Client: A phenylalanine on the target lies among several side chains of my three-helix minibinder. The target is a Complex 1 LYR protein domain-containing protein from Endopterygota.

Target sequence: MSTRRQAIVLYRNLLRESEKLPSYNFRMYAARKIRDTFRANKTIRDFEEIDRQMATGKQNLELIRRQVIIGHLYTTEKLVIENKKTLKPSDD

Starting binder: SPEYEAMSISELEEQIRNAEGYIRFLERFSRRTSDEELAEDARELAGIAQALLAEARAVLARKRAQ

The two are predicted to dock like this:
Amino acid sequence: MSTRRQAIVLYRNLLRESEKLPSYNFRMYAARKIRDTFRANKTIRDFEEIDRQMATGKQNLELIRRQVIIGHLYTTEKLVIENKKTLKPSDD
Amino acid sequence: SPEYEAMSISELEEQIRNAEGYIRFLERFSRRTSDEELAEDARELAGIAQALLAEARAVLARKRAQ
């Protein structure tokens, strides 16, 4: 697989994983950062710099995957808290 | 942030509440987990979330002043 093809596949995987983040503002921030980085990297011609950027991208993919796991725990904790709450009178 | 600028006041208020809850969770999680790698990830996320929260609050304040 060519370096350019590998970069496109990595970019697609980064965007796909970022869509699983639980917070709208985090999803938007992550997507913007991913798109900006891919755009900036399109002009790089130095093989060593391309290799460094590919390695960084793979590390970021694993980081996002861990963030998705943390997001799942957050969602689960929210549901548990809401289910344990007693009914409260409406404030007005 | 162009995303926050596009939101209504009500949408920003909801995003701010959600961010505040997420930050509290991340801080608790980082203290309770025995996995130091996950704890460090949660602290980093909390830092990013706090920066985004500050941006959302600034946008909200400006919209309310209009």
């Amino acid at each position: 697989m060519s370096t350019r093809r590998q970069a496109i596949v990595l970019y697609r995987n980064l965007l796909r994983e970022s869509e699983k983040l639980p917070s709208y503002n985090f999803r938007m921030y992550a997507a913007r950062k991913i798109r900006d980085t891919f755009r900036a990297n399109k002009t790089i011609r130095d093989f060593e710099e391309i290799d460094r950027q590919m390695a960084t991208g793979k590390q970021n993919l694993e980081l996002i995957r861990r963030q998705v796991i943390i997001g799942h725990l957050y969602t689960t904790e929210k549901l548990v808290i809401e289910n344990k709450k007693t009914l409260k009178p409406s404030d007005d | 942030s162009p995303e926050y600028e596009a939101m209504s006041i009500s949408e920003l208020e909801e995003q701010i509440r959600n961010a505040e809850g997420y930050i509290r969770f991340l801080e608790r999680f980082s203290r309770r987990t025995s996995d130091e790698e996950l704890a460090e990830d949660a602290r980093e996320l909390a830092g990013i979330a706090q920066a985004l929260l500050a941006e959302a609050r600034a946008v909200l304040a400006r919209k309310r002043a209009q």

Consultant: That is the target's Phe26, and the helical site around it also includes Tyr29, Arg66, Ile70 and Tyr74. All structures and outcomes here are computed, not measured, so real binding may differ. Each step mutates the best design so far and is compared with it.

Client: Which way does Glu37 to Trp shift affinity?

Consultant: Neither way; predicted affinity is about unchanged, so Glu37 stays. From the binder's third helix it makes a salt bridge with target Arg66. The tryptophan variant has no reliable pose, so its contacts are unknown.

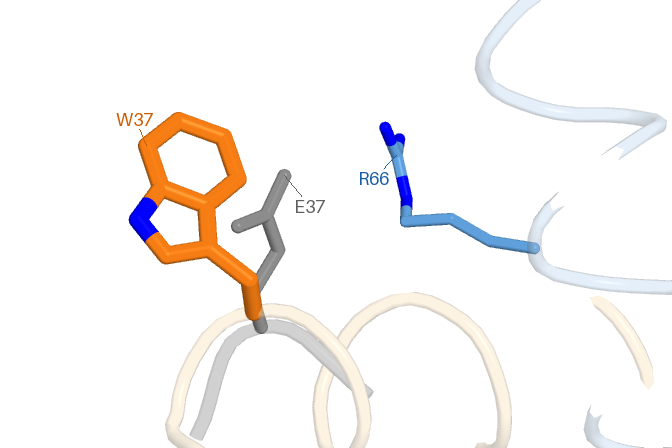
Glu37 to Trp beside target Arg66, with the old side chain gray, the new one orange and target residues blue. These views use one predicted model apiece and draw its polar contacts as dashes; the text follows the consensus of the predictions, so the two can differ.

Client: Do Gln15 to Met and Leu52 to Met weaken or strengthen the grip?

Consultant: Neither; the modelled grip is essentially the same, and the pair is set aside. In the second helix, Met15 rests against target Asn25, which glutamine only grazes. In the third, Met52 keeps leucine's contacts with target Phe26 and Tyr29 and adds Asn25. Binder Asp41 also reaches target Leu63, but the extra contacts bring no evident gain.

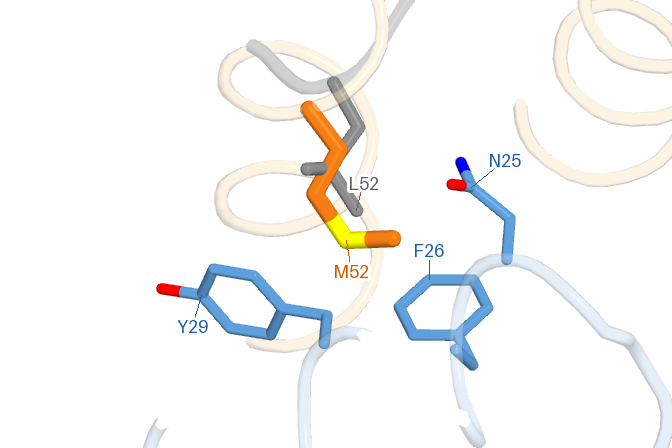
Leu52 to Met beside target Asn25, Phe26 and Tyr29.

Client: True or false: Glu3 to Phe with Arg28 to Pro boosts affinity.

Consultant: False; computed affinity stays level, and neither is kept. In the first helix, Phe3 still meets target Met28 but loses the salt bridge to target Arg32. In the second, Pro28 gives up the bridge to target Glu77, and binder Tyr22 loses a backbone hydrogen bond to target Tyr74. Those links seem dispensable in this combination.

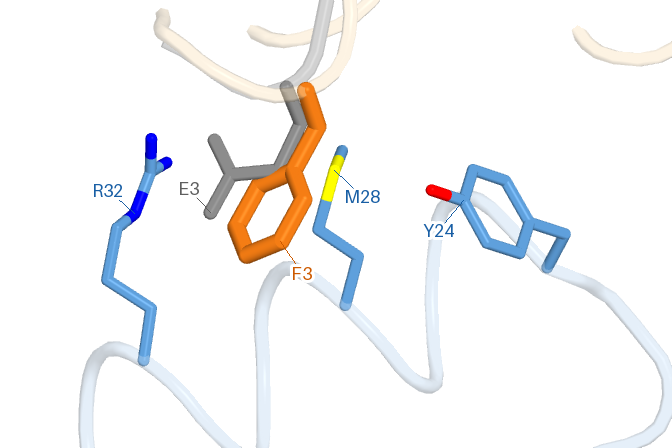
Glu3 to Phe beside target Tyr24, Met28 and Arg32.

Client: True or false: with Ile48 to Val, the binder no longer binds as well.

Consultant: False; it is predicted to bind about as well, though Ile48 stays. This third-helix isoleucine spans target Phe26 and Tyr29. Valine, one carbon smaller, keeps only Phe26, which apparently suffices.

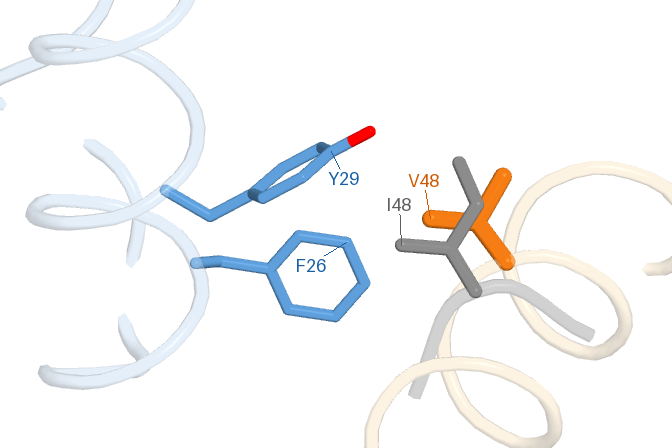
Ile48 to Val beside target Phe26 and Tyr29.

Client: I'm worried Arg32 to Pro might wreck binding. Should I be?

Consultant: Yes, binding is predicted to worsen, so it is dropped. Binder Arg32 has no lasting target contact, and the variant cannot be placed with confidence. Proline may disturb the end of the second helix, but the contacts offer no explanation.

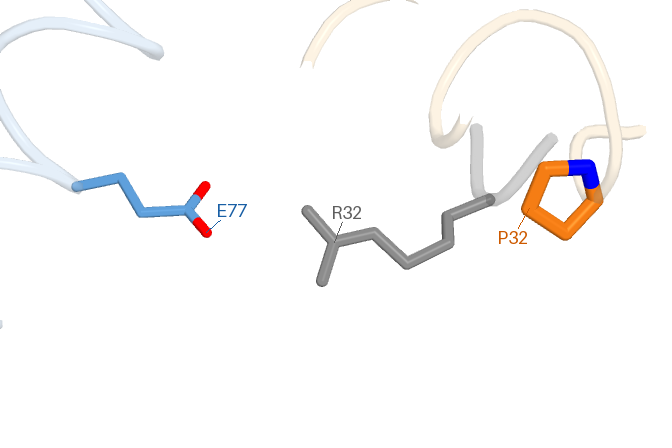
Arg32 to Pro shown with target Glu77.

Client: Predict the direction for Arg32 to Tyr with Ala42 to Val.

Consultant: Downward; affinity is expected to drop, and both are discarded. Binder Arg32 holds nothing on the target steadily, while Ala42, in the third helix, just brushes target Ile70. Valine might crowd that spot, but the new pose is uncertain and either mutation could be responsible.

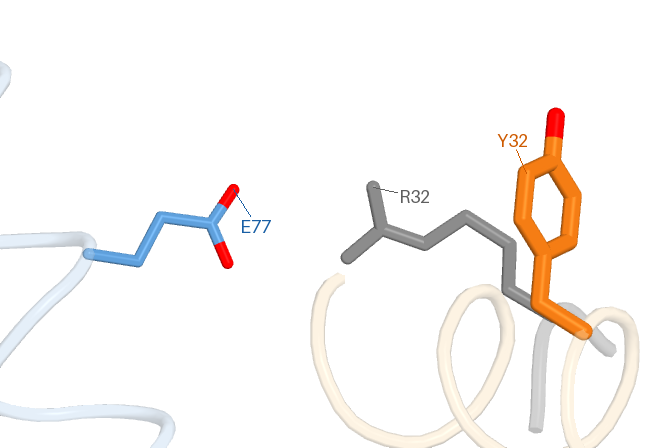
Arg32 to Tyr shown with target Glu77.

Client: Does Phe29 to Tyr loosen or tighten the grip?

Consultant: Neither, by prediction, so Phe29 remains. Both rings reach from the second helix to lie against target Ile70 and Leu73, suggesting that the ring does the work and the hydroxyl adds little.

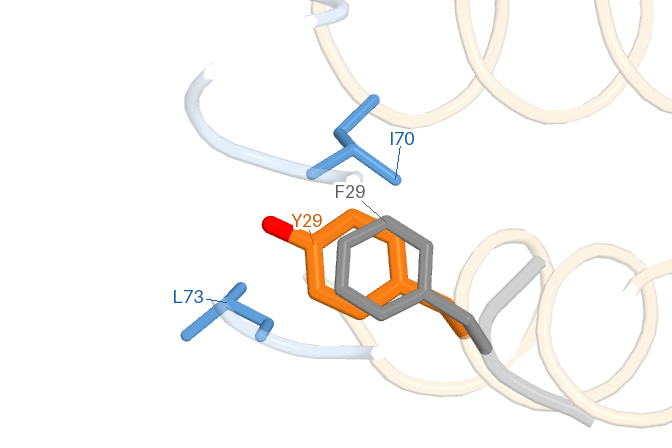
Phe29 to Tyr beside target Ile70 and Leu73.

Client: True or false: Leu52 to Lys raises affinity.

Consultant: False; predicted affinity goes down, and leucine stays. It sits against target Phe26 and Tyr29, whereas the lysine variant finds no dependable pose. Since methionine is tolerated here, those rings probably prefer an uncharged, greasy neighbour.

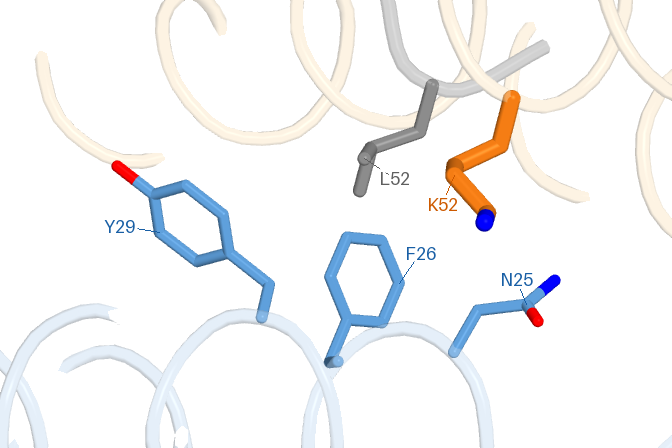
Leu52 to Lys beside target Asn25, Phe26 and Tyr29.

Client: True or false: with Gly21 to Glu and Glu37 to Leu, it binds less well.

Consultant: False; it is predicted to bind better, and both carry forward. In the second helix, Glu21 skims target Tyr74, as glycine does, and also Lys78. Leu37 gives up the contact and salt bridge with target Arg66, and binder Tyr22 loses its backbone hydrogen bond to Tyr74. These contacts don't explain the gain. Replacing flexible glycine may steady the helix, but neither mutation is tested alone.

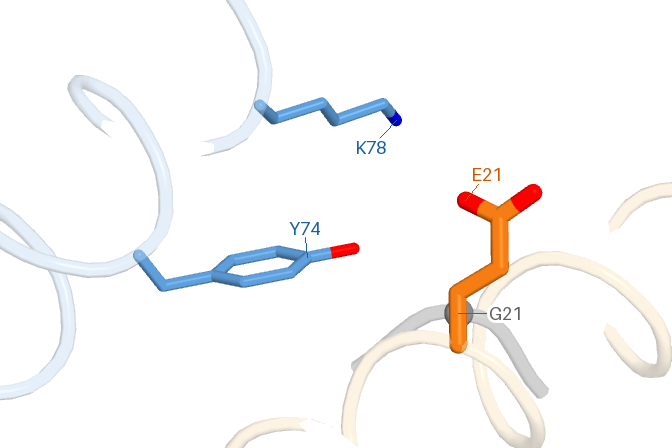
Gly21 to Glu beside target Tyr74 and Lys78.

Client: Should I worry about Tyr22 to Val with Arg28 to Val?

Consultant: Yes, modelled binding is far worse, and both are rejected. In the second helix, Tyr22 nestles against target Pro22, Phe26 and Tyr74, while Arg28 pairs with target Glu77. The variant's placement is unreliable. Given the earlier tolerance of Pro28, losing the large ring is the likelier cause, though two valines may also weaken the helix.

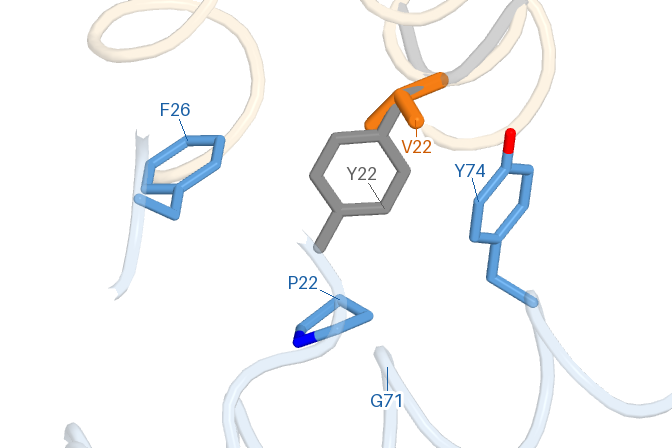
Tyr22 to Val, laid onto the earlier design's pose, with target Pro22, Phe26, Gly71 and Tyr74.

Client: Where does affinity go with Arg28 to His and Glu44 to Val?

Consultant: Downward in the prediction, so neither stays. His28 loses the bridge to target Glu77, and third-helix Val44 loses a faint touch on target Leu63, although binder Glu3 gains contact with target Tyr24. The Pro28 variant loses that bridge too and holds level, so the bridge alone is a poor explanation.

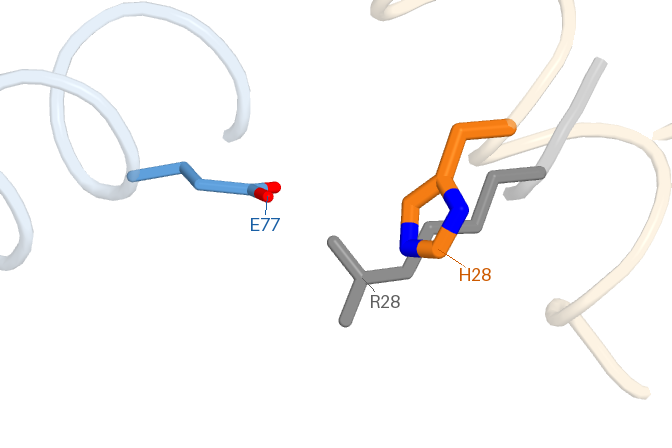
Arg28 to His beside target Glu77.

Client: Do Pro2 to Thr and Asp41 to Gln strengthen or weaken the hold?

Consultant: They are expected to weaken it and are dropped. First-helix Pro2 leans on target Arg32, which threonine doesn't. Third-helix Asp41 meets target Leu63 and forms a salt bridge with Arg66, while neutral glutamine only grazes these and Ile70. The lost charge pair plausibly matters, though Thr2 may share the blame.

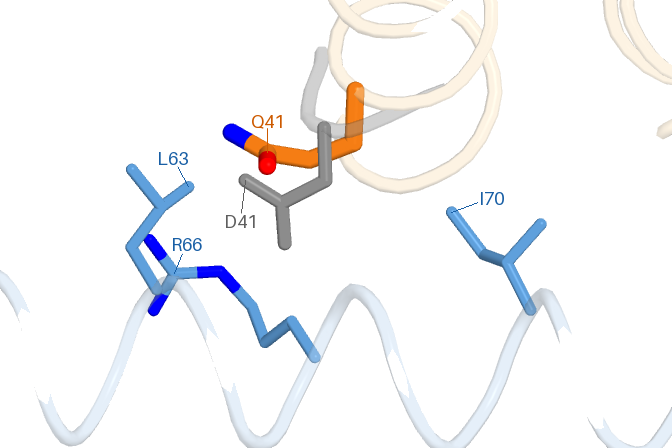
Asp41 to Gln beside target Leu63, Arg66 and Ile70.

Client: True or false: Gln15 to Asn with Asn18 to Asp boosts affinity.

Consultant: True, computed affinity goes up, and both second-helix mutations are kept. In the best design so far, Gln15 hydrogen-bonds to target Asn25, and Asn15 does likewise. Position 18 brushes target Tyr74 either way, while binder Leu37 now settles against target Arg66. A shorter amide may be easier to hold in place, or Asp18 may favor the positive charge of target Lys78, but their effects cannot be separated.

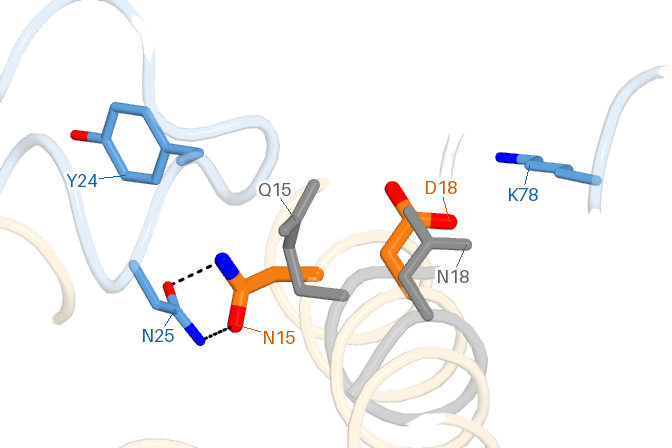
Gln15 to Asn and Asn18 to Asp with target Tyr24, Asn25 and Lys78.

Client: True or false: Phe25 to Met leaves it binding less well.

Consultant: True, far less well by prediction, so Phe25 stays. Its ring, on the second helix, covers target Leu73, Tyr74 and Glu77, whereas methionine retains only Tyr74. This patch appears to need a broad, flat side chain as well as a hydrophobic one.

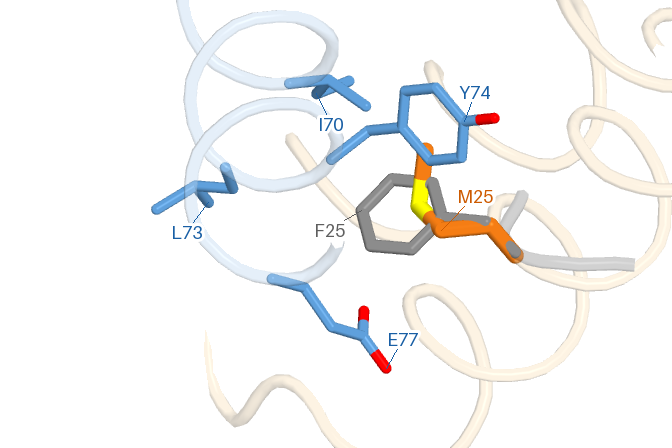
Phe25 to Met beside target Ile70, Leu73, Tyr74 and Glu77.

Client: Might Glu21 to Lys with Ala51 to Met wreck binding?

Consultant: No, predicted binding is about the same, and neither is adopted. Glu21 by now rests on target Tyr74, which lysine only skims. Third-helix Met51 reaches target Tyr29, where alanine has no stable contact. The effects might cancel, or both may be small.

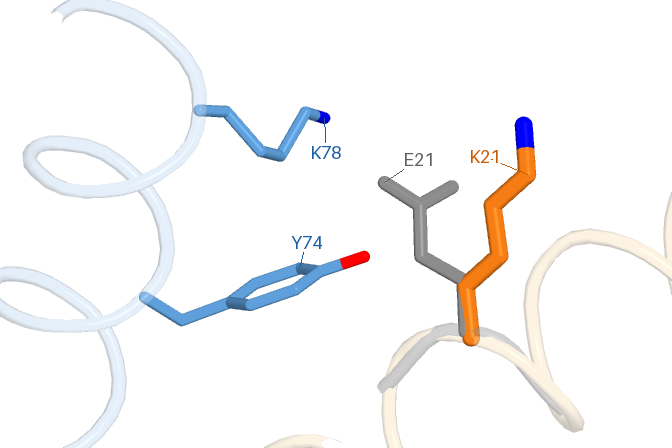
Glu21 to Lys beside target Tyr74 and Lys78.

Client: Predict the direction for Ala49 to Gly.

Consultant: Upward; predicted affinity rises greatly, and Gly49 carries forward. In the third helix, alanine presses on target Phe26, while glycine scarcely touches it. Glycine usually costs helix stability, so a reasonable inference is that removing the methyl gives that ring room to sit better among neighbouring binder side chains.

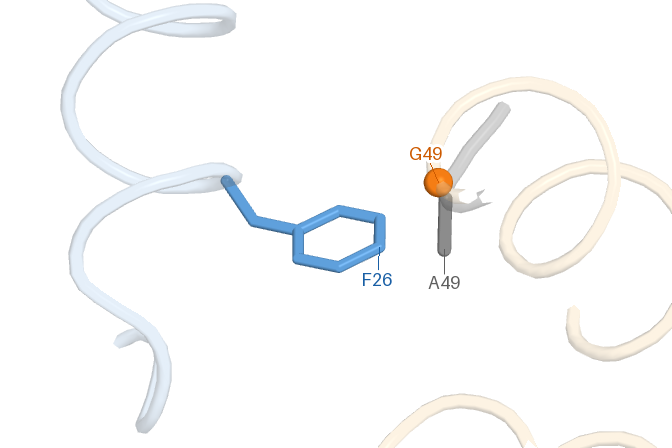
Ala49 to Gly beside target Phe26.

Client: Do Glu21 to Ser and Ile48 to Val weaken or strengthen the grip?

Consultant: Neither; the modelled grip holds level, and the pair is left out. Ser21 trades glutamate's packing against target Tyr74 and Lys78 for a hydrogen bond to Tyr74. Val48 keeps target Tyr29 but loses Phe26, and binder Tyr22 loses contact with target Ser23. Both mutated positions again look tolerant.

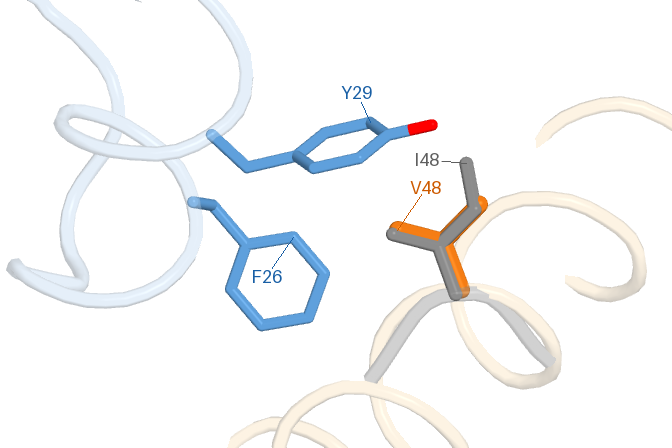
Ile48 to Val beside target Phe26 and Tyr29.

Client: True or false: Ala19 to Leu with Glu21 to Ser raises affinity.

Consultant: False; expected affinity stays level, so neither is kept. Second-helix Ala19 hardly reaches target Asn25, while leucine lies against both Asn25 and Phe26. Ser21 again swaps packing for a hydrogen bond to target Tyr74. The added bulk brings no evident net benefit.

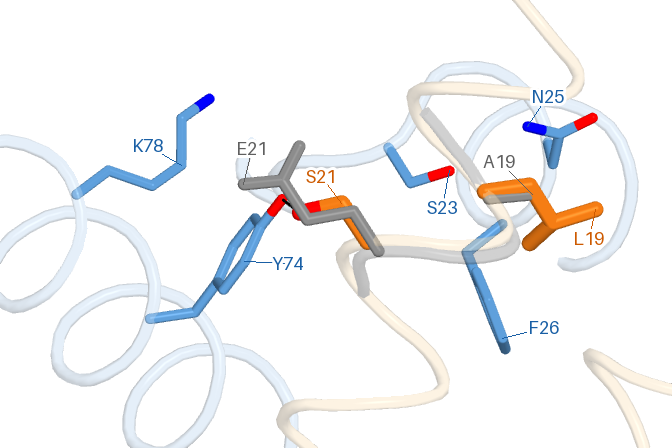
Glu21 to Ser and Ala19 to Leu with target Ser23, Asn25, Phe26, Tyr74 and Lys78.

Client: Which design is best overall?

Consultant: The one carrying Gln15 to Asn, Asn18 to Asp, Gly21 to Glu, Glu37 to Leu and Ala49 to Gly. It is predicted to bind far better than the start, with a confidently modelled interface.

Final binder: SPEYEAMSISELEENIRDAEEYIRFLERFSRRTSDELLAEDARELAGIGQALLAEARAVLARKRAQ

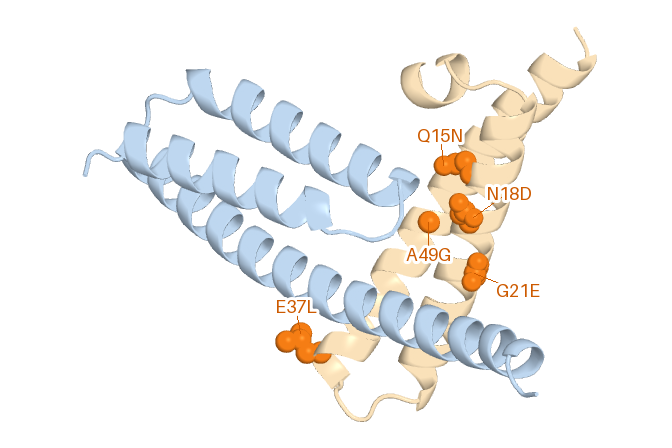
The whole final complex, with the target pale blue, the binder pale orange and side chains that differ from the start as orange spheres.

Client: What does this target want from a binder?

Consultant: The predictions favor hydrophobic packing around target Phe26 and Tyr29, supplied by binder Tyr22, Leu45, Ile48 and Leu52, with glycine at 49 apparently leaving room. Valine is tolerated at 48, and methionine at 52. They also favor aromatic rings at binder positions 22, 25 and 29, along the target's Ile70, Leu73 and Tyr74.

Around that core, the favored design pairs binder Asp41 with target Arg66, which binder Leu37 and Leu38 also contact, and offers hydrogen bonds from binder Tyr4 and Asn15 to target Asn25. The salt bridges from binder positions 3, 28 and 37 look less essential, and position 21 accepts several polar side chains.

On the binder, the predictions argue against methionine at 25, lysine at 52 and proline at 32. Less certainly, since the evidence comes from paired mutations, they also argue against shrinking Tyr22 or neutralizing Asp41.